# An antibody Fv on the helical face of an Hpt domain

The surface we are looking at is mostly helical, with glycines and leucines among charged side chains, and a few strand residues alongside. It belongs to our target, an Hpt domain-containing protein from Desulfosediminicola. Every structure and binding outcome here is computed, with no affinity measurement behind it.

Here is the target: MSTVTVFVDIDLKELIPLFLNGRREDIAALKKALSEENYEELKNLGHSLKGVGGGYGFHFISDIGDKIEKSAKNTDAAHIQSLIDEIETSLDNLEIIYED

And here is the starting Fv: VH: DVQLQESGPSLVKPSQTLSLTCSVTGDIIDYFQNSWIRKFPGNRLEYMGYVLAEGFTKYNPSLKSRISITRDTSKNQYYLDLNSVTTEDTATYYCANESQDYWGQGTLVTVSA VL: DIVLTQSPATLSVTPGNSVSLSCRASQSIDNLLHWYQQKSHESPRLLIKYASTRASGIPSRFRGRGRGTRFRLSINSVETEDFGMYFCQQWKKVPYTFGGGTKLEIK

Predicted starting complex, target first:
């Protein structure tokens, strides 16, 4: 089991619980969209993840979002499934270090 | 697809406030860390800071006393104010999104008496 | 501030040959490094994000590698449109500093 370490600006600390809850909702939406073979929705969700991760210091979320968006264009369900698993596992093993 | 466009004055006098607007089309600013970056004569790039849709900002400490970055999500725009400018603030100013996939074309601002 | 040192400052190459550009960080930035190309009178263009991932639309002749403090951008078989300035940028902490640049010019 690997820990995912994220460095977050201390001024964002109070926003992080809400930010993380939003990502859990995104994971649920991704799983639903994949089960429905809704590649357009997978593409849109990937795009949204790509955009929101960096401002909070969660660059791995932005990277995975970009890969989901690209994989949805290729209808690569197996790769999308592995990317969903990766983001969920990373959130489950998250270590946040706050810095100024 | 996504386009960013800087607008504002090209000439500002010393001690005044430099004010620029970034207009974004093709995507909404709510998704992004909305950044300002400037390039000095001699090819030196400086990251100035960002604003999030929620209003949170983070600034380059070297500018913190003079800089303000704000946004208006209803207009899909964000703004730079840099107070008390000197000739050392002469630069090309860019707006850019979080991933830096998209940059505005840049606007040269000259600070001169 | 995290300092990025790019080398060489200027790199002269004949089209068709391959080059490698260096960026060194003053402290570990994991893979949080981006590479940009900027031609005269144009905006920077993102080439590589997170040290090794090509941005959308970037030809496969551009490759990035590195982690920690040492990073490289390789351009295989340089084409005439590749000449210009190249910058690295760290994304670990604000200010997200840039390197001083490498000028790639025709030999």
């Amino acid at each position: 089991m690997s820990t995912v370490t994220v460095f977050v600006d201390i001024d964002l600390k109070e926003l992080i619980p809400l930010f993380l809850n939003g990502r859990r909702e995104d994971i649920a939406a991704l799983k639903k969209a994949l089960s429905e073979e809704n590649y357009e929705e997978l593409k849109n969700l990937g795009h949204s993840l790509k955009g929101v991760g960096g401002g909070y210091g969660f660059h791995f979320i932005s990277d995975i979002g970009d890969k989901i968006e690209k994989s949805a264009k290729n209808t690569d369900a197996a790769h999308i499934q592995s990317l969903i698993d990766e983001i969920e596992t990373s959130l489950d093993n998250l270590e946040i270090i706050y810095e100024d | 697809d996504v386009q960013l466009q800087e607008s504002g004055p090209s000439l500002v006098k010393p001690s005044q406030t430099l004010s620029l607007t970034c207009s974004v089309t093709g995507d909404i600013i709510d998704y992004f860390q909305n950044s300002w970056i400037r390039k000095f004569p001699g090819n030196r790039l400086e990251y100035m800071g960002y604003v999030l849709a929620e209003g949170f900002t983070k600034y380059n400490p070297s500018l913190k006393s003079r800089i303000s970055i704000t946004r208006d999500t209803s207009k899909n725009q964000y703004y730079l104010d840099l107070n008390s400018v000197t000739t050392e603030d002469t630069a090309t100013y860019y707006c850019a999104n979080e991933s830096q996939d998209y940059w505005g074309q840049g606007t040269l601002v000259t600070v001169s008496a | 501030d995290i300092v990025l040192t790019q080398s060489p400052a200027t790199l002269s190459v004949t089209p068709g040959n391959s080059v490698s550009l260096s960026c060194r960080a003053s402290q570990s930035i994991d893979n949080l490094l981006h590479w940009y190309q900027q031609k005269s009178h144009e905006s920077p263009r993102l080439l590589i994000k997170y040290a090794s991932t090509r941005a959308s639309g970037i030809p496969s002749r551009f490759r990035g590698r590195g982690r920690g403090t040492r990073f490289r951008l390789s351009i295989n078989s340089v084409e005439t449109e590749d000449f210009g300035m190249y910058f690295c940028q760290q994304w670990k902490k604000v200010p997200y500093t840039f390197g001083g640049g490498t000028k790639l010019e025709i030999k």

H: and L: mark the binder's heavy and light chains, and target residues carry no prefix. Numbering is sequential along each chain rather than by an antibody scheme. We compare each mutant with the parent sequence, the best design so far.

## The light-chain side and the leucine patch

We begin with L:p.Tyr50Gly, whose predicted grip on the target is about as tight as before. The tyrosine rests against His59, whereas glycine makes no lasting contact, and H:Gln100 now meets Lys50. The ring seems dispensable here, but with nothing gained we keep it.

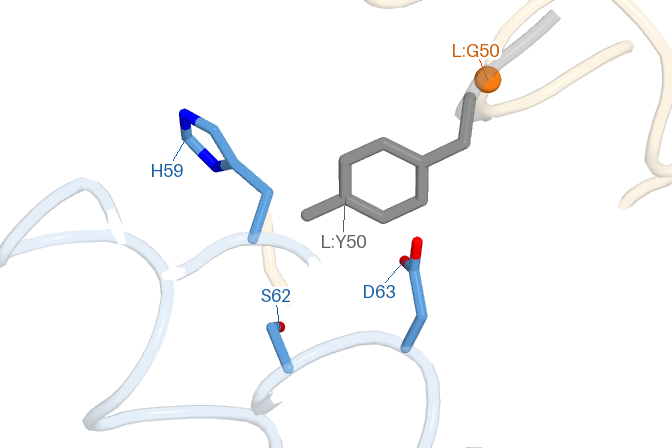
L:p.Tyr50Gly beside His59, Ser62 and Asp63, with the old side chain gray, the new residue orange and target residues blue. Dashes in these pictures mark polar contacts in a single prediction; the description keeps to bonds found in a majority of the models.

The pair H:p.Glu54Phe + L:p.Asp30Gln is predicted to favor binding. H:Glu54 hydrogen-bonds to Tyr56, while the phenylalanine lies against Leu15 and Leu18. L:Gln30 reaches Phe7, where aspartate has no steady partner. Elsewhere, H:Gln100 meets Gly51 and L:Lys92 forms a salt bridge with Glu99. Covering hydrophobic surface plausibly helps, though we cannot separate the edits. Both enter the parent sequence.

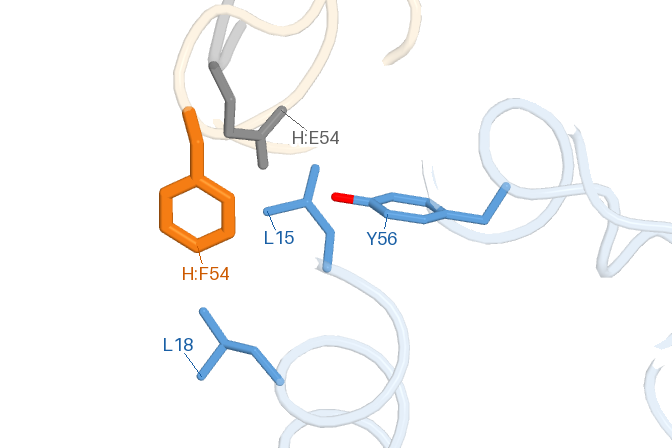
H:p.Glu54Phe with target residues Leu15, Leu18 and Tyr56.

When L:p.Lys92Arg is introduced, the modelled complex is much tighter. Arginine keeps the salt bridge to Glu99 and also leans on Phe7, although H:Gln100 leaves Gly51. Its flat guanidinium group probably suits a site offering both a carboxylate and an aromatic ring. We carry it forward.

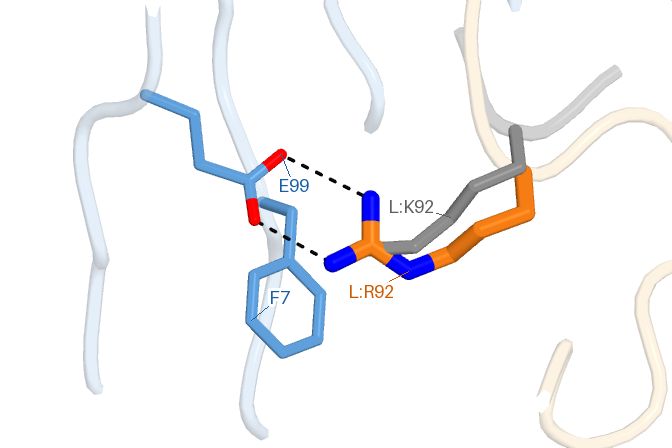
L:p.Lys92Arg with target residues Phe7 and Glu99.

Per the model, L:p.Trp91Leu probably leaves recognition intact. Both side chains touch His59; the leucine adds a backbone hydrogen bond to it, and L:Gln30 bonds to the backbone of Thr5. A large ring appears unnecessary, but the parent sequence stays.

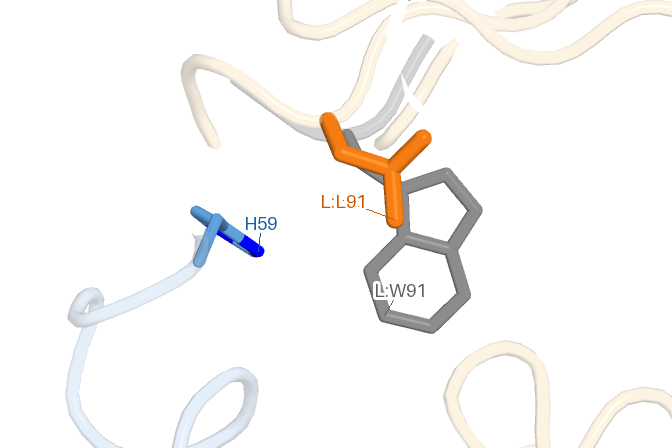
L:p.Trp91Leu beside the target's His59.

Computationally, the mutant carrying L:p.Leu32Lys + L:p.Tyr50His + L:p.Ser56Gln binds far less favorably than the parent sequence. L:Lys32 still touches His59, but L:His50 gives up the tyrosine's contacts with His59 and Asp63. The faint touch of L:Ser56 on Lys70 disappears, as does the backbone hydrogen bond from L:Arg54 to that lysine. New contacts elsewhere, with Val52, Leu15 and Asp100, evidently do not compensate. Since glycine can replace L:Tyr50 in the starting design, losing that ring may not be the whole explanation.

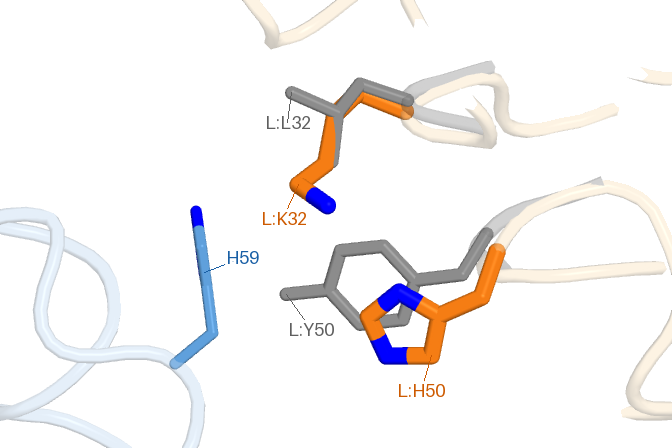
L:p.Tyr50His and L:p.Leu32Lys near His59, with the old binder laid onto the new pose.

## CDR-H2 and the surrounding loops

With H:p.Leu52Asp + H:p.Phe56Leu + L:p.Leu32Phe, the predicted grip is far looser. In the parent sequence, H:Leu52 nestles among Leu12, Gly55 and Tyr56, H:Phe56 covers Asp11 and Leu12, and L:Leu32 meets His59. The mutant cannot be placed reliably, so its contacts are unknown. Burying an aspartate in a largely nonpolar spot is one plausible cost.

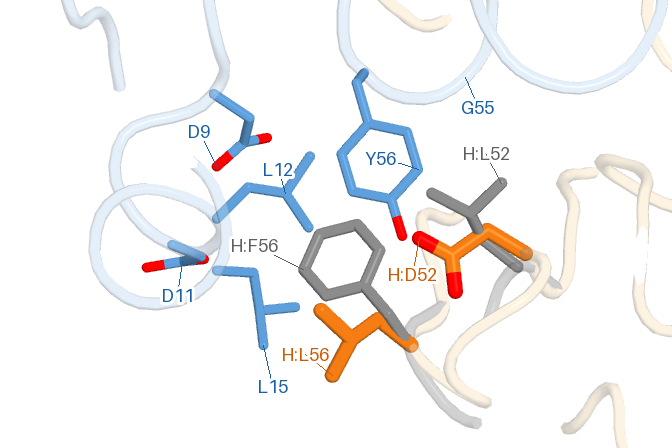
H:p.Leu52Asp and H:p.Phe56Leu laid onto the parent's pose, near Asp11, Leu12, Gly55 and Tyr56.

The combination H:p.Tyr50Arg + H:p.Tyr102His + L:p.Arg92Gln strongly disfavors predicted binding. The tyrosines only graze the target, H:Tyr50 at Gly55 and H:Tyr102 at His47 and Lys50, while L:Arg92 engages Phe7 and Glu99. Again we have no trustworthy pose. Glutamine cannot make the salt bridge, which makes it a suspect, but either heavy-chain edit may contribute.

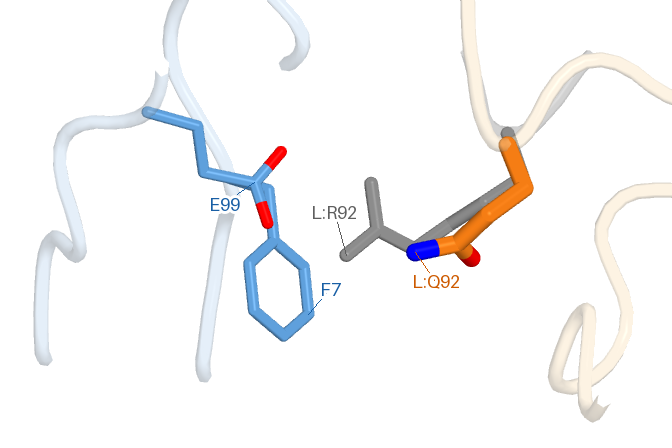
L:p.Arg92Gln laid onto the parent's pose, beside Phe7 and Glu99.

When H:p.Phe56Leu is introduced alone, the computed complex is weaker. Leucine retains Leu12 but loses Asp11, while H:Leu52 parts from Tyr56 and L:Arg54 from Lys70. The broader ring seems to fit this patch better. The loss is smaller than in the earlier triple containing this edit, suggesting that its companions there add a cost.

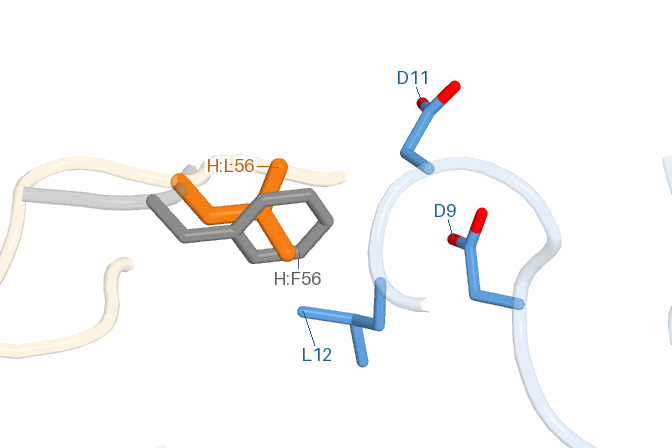
H:p.Phe56Leu with target residues Asp9, Asp11 and Leu12.

Per the model, H:p.Phe32Ile + H:p.Leu52Arg + H:p.Phe54Tyr probably impairs recognition severely. In the parent sequence, H:Phe32 lies over Ser48 and Gly51, H:Leu52 over Leu12, Gly55 and Tyr56, and H:Phe54 over Leu15 and Leu18. No dependable arrangement emerges for the mutant. Once more a charge replacing H:Leu52 accompanies a large loss, though neither case isolates it.

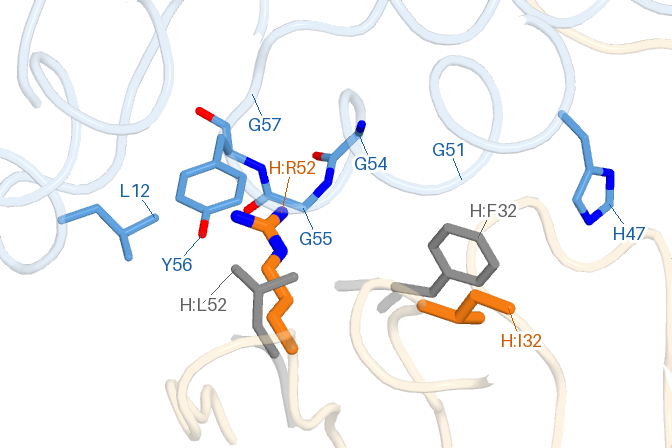
H:p.Leu52Arg and H:p.Phe32Ile laid onto the parent's pose, near Leu12, Gly51, Gly55 and Tyr56.

## The glycine-rich helix and the acidic patch

For H:p.Phe32Lys + H:p.Gln33Met + H:p.Glu98Gln, the expected grip is about the same. H:Lys32 keeps Gly51 but not Ser48, and H:Met33 covers Gly55 as glutamine does. H:Gln98 retains the hydrogen bond to His47 and the contact with Gly51, without the salt bridge to Lys50. Meanwhile H:Tyr102 replaces H:Asp27 in packing against His47. That salt bridge looks dispensable, but we adopt none of these edits.

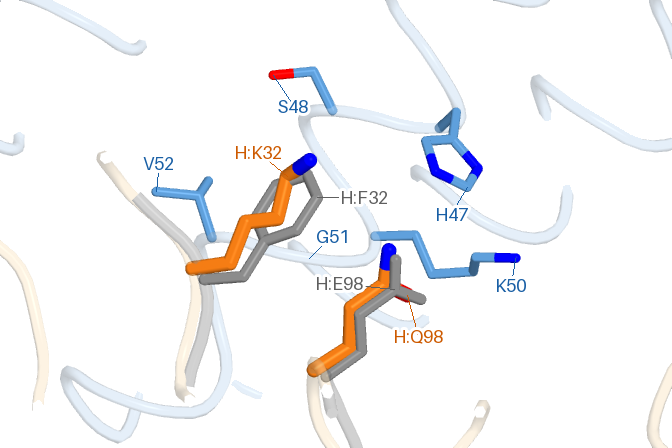
H:p.Phe32Lys and H:p.Glu98Gln near His47, Ser48, Lys50 and Gly51.

The edit H:p.Ser99Thr has an essentially neutral influence on predicted binding. Neither serine nor threonine holds on to the target, which probably explains why, and the serine stays.

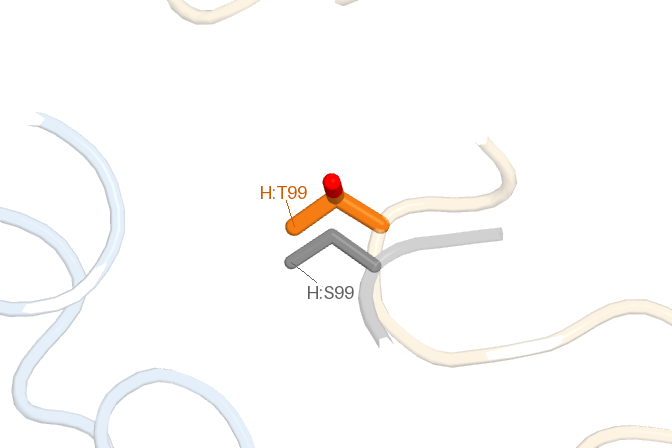
H:p.Ser99Thr, with no target residue close enough to draw.

When we introduce H:p.Phe56Lys + H:p.Tyr102Trp, the modelled complex is weaker. Lysine touches Asp9 and Leu12 and forms salt bridges with Asp9 and Asp11, while tryptophan loses the tyrosine's slight contact with His47 and Lys50. H:Gln100 gains a hydrogen bond to Lys50, but H:Leu52 loses its packing against Tyr56, and H:Asp27 against His47. Exposed salt bridges may not repay the loss of an aromatic ring, although the tryptophan could share the blame.

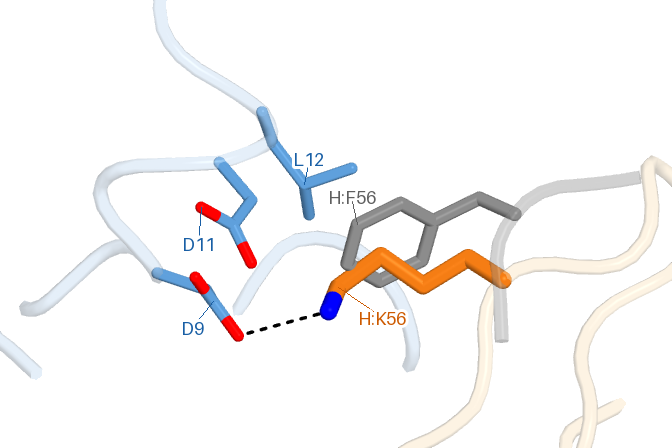
H:p.Phe56Lys with target residues Asp9, Asp11 and Leu12.

According to the model, H:p.Leu52Phe + H:p.Ala53Ile probably preserves recognition. Phenylalanine meets Leu12, Gly55 and Tyr56 just as leucine does, and isoleucine, like alanine, only brushes Tyr56. L:Gln30 gains a bond to the Thr5 backbone, while L:Trp91 leaves His59. The site of H:Leu52 thus seems to accept extra bulk if it is hydrophobic. The parent sequence is unchanged.

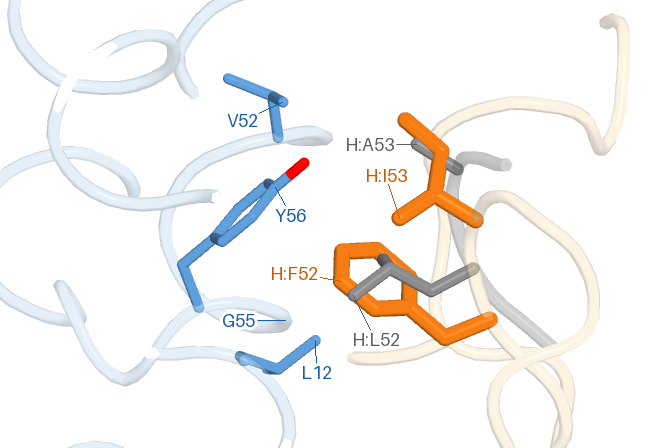
H:p.Leu52Phe and H:p.Ala53Ile near Leu12, Val52, Gly55 and Tyr56.

## Around His47 and Lys50

Computationally, H:p.Gln33Met + H:p.Glu98Ser + L:p.Trp91Leu binds more favorably than the parent sequence. Methionine stays on Gly55, and leucine keeps His59 while adding its backbone hydrogen bond. Serine gives up glutamate's bonds to His47 and Lys50 and merely skims Gly51. These contacts do not readily explain the gain. The methionine and leucine each appear in a neutral mutant, but serine is never tested alone, so the credit belongs to the combination. All three go forward.

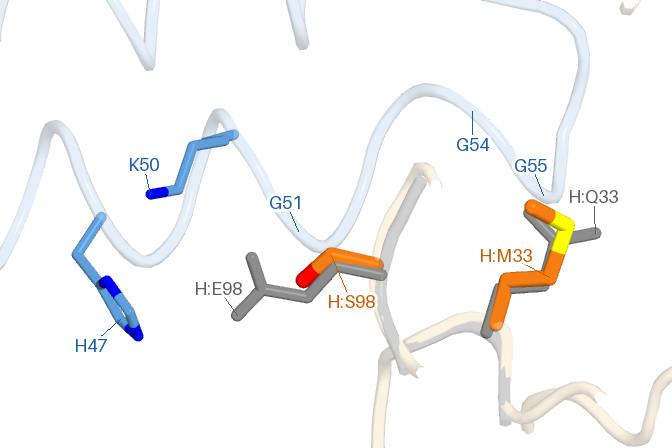
H:p.Gln33Met and H:p.Glu98Ser near His47, Lys50, Gly51 and Gly55.

With H:p.Asp27Gln + H:p.Tyr31Phe + H:p.Asp101Trp, the predicted grip is much looser. H:Gln27 keeps the hydrogen bond to His47 but not the packing, and H:Phe31, like the tyrosine, makes only glancing contact. H:Trp101 stays against Lys50 and touches Asp66, removing a close pairing of negative charges. H:Lys58 also gains a salt bridge to Asp11. However, L:Lys49 now sits near the like-charged Lys70, L:Thr53 loses its hydrogen bond to Asp63, L:Tyr50 leaves Ser62 and H:Phe56 leaves Asp9. Together, the edits may shift how the Fv sits.

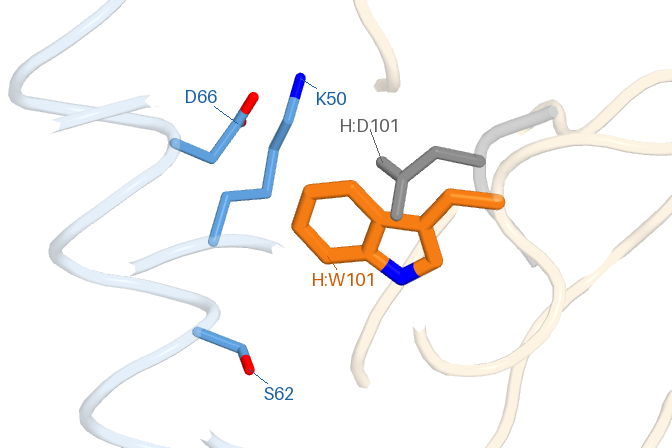
H:p.Asp101Trp with target residues Lys50, Ser62 and Asp66.

Within CDR-H3, H:p.Tyr102Arg has little influence on computed binding. In the current parent sequence, the tyrosine rests on His47 and hydrogen-bonds to Lys50. Arginine does neither, and H:Phe56 loses Asp9. New bonds from H:Ser98 to the Gly51 backbone and from H:Lys58 to Asp11 may compensate. We keep the tyrosine.

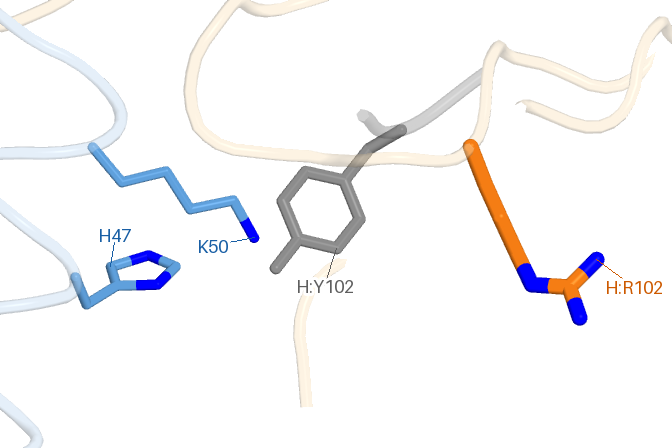
H:p.Tyr102Arg with target residues His47 and Lys50.

## The whole interface

The best design carries H:p.Gln33Met + H:p.Glu54Phe + H:p.Glu98Ser + L:p.Asp30Gln + L:p.Trp91Leu + L:p.Lys92Arg. It is predicted to bind far better than the start, with a confidently modelled interface.

Its sequence is: VH: DVQLQESGPSLVKPSQTLSLTCSVTGDIIDYFMNSWIRKFPGNRLEYMGYVLAFGFTKYNPSLKSRISITRDTSKNQYYLDLNSVTTEDTATYYCANSSQDYWGQGTLVTVSA VL: DIVLTQSPATLSVTPGNSVSLSCRASQSIQNLLHWYQQKSHESPRLLIKYASTRASGIPSRFRGRGRGTRFRLSINSVETEDFGMYFCQQLRKVPYTFGGGTKLEIK

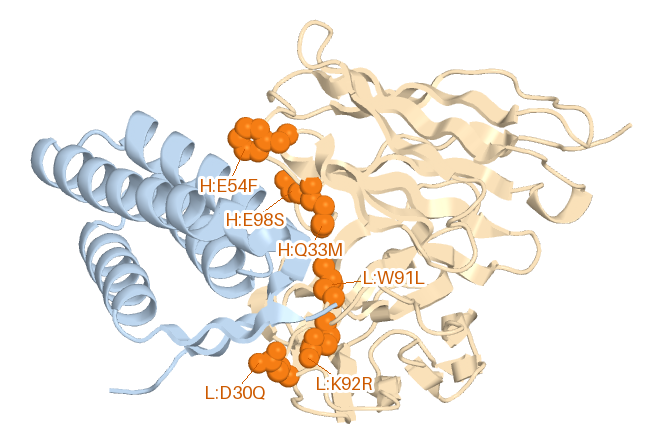
The final complex, with the target pale blue, the binder pale orange and side chains that differ from the start as orange spheres.

So what does this target want? The predictions most clearly favor L:Arg92, reaching both Phe7 and Glu99. They also favor a hydrophobic CDR-H2: H:Leu52 or a phenylalanine against Leu12, Gly55 and Tyr56, H:Phe56 over Asp11 and Leu12, and H:Phe54 on Leu15, whose gain comes paired with L:Gln30 on Phe7. As a set, they favor H:Met33 over Gly55, a small H:Ser98 near Gly51 and L:Leu91 against His59.

They disfavor trading H:Phe56 for leucine. More tentatively, because the edits come in groups, they argue against a charge replacing H:Leu52 or H:Phe56, against neutralizing L:Arg92, and against disturbing the light chain's seat along Asp63 and Lys70. Overall, they favor keeping the hydrophobic patches covered over simply adding salt bridges.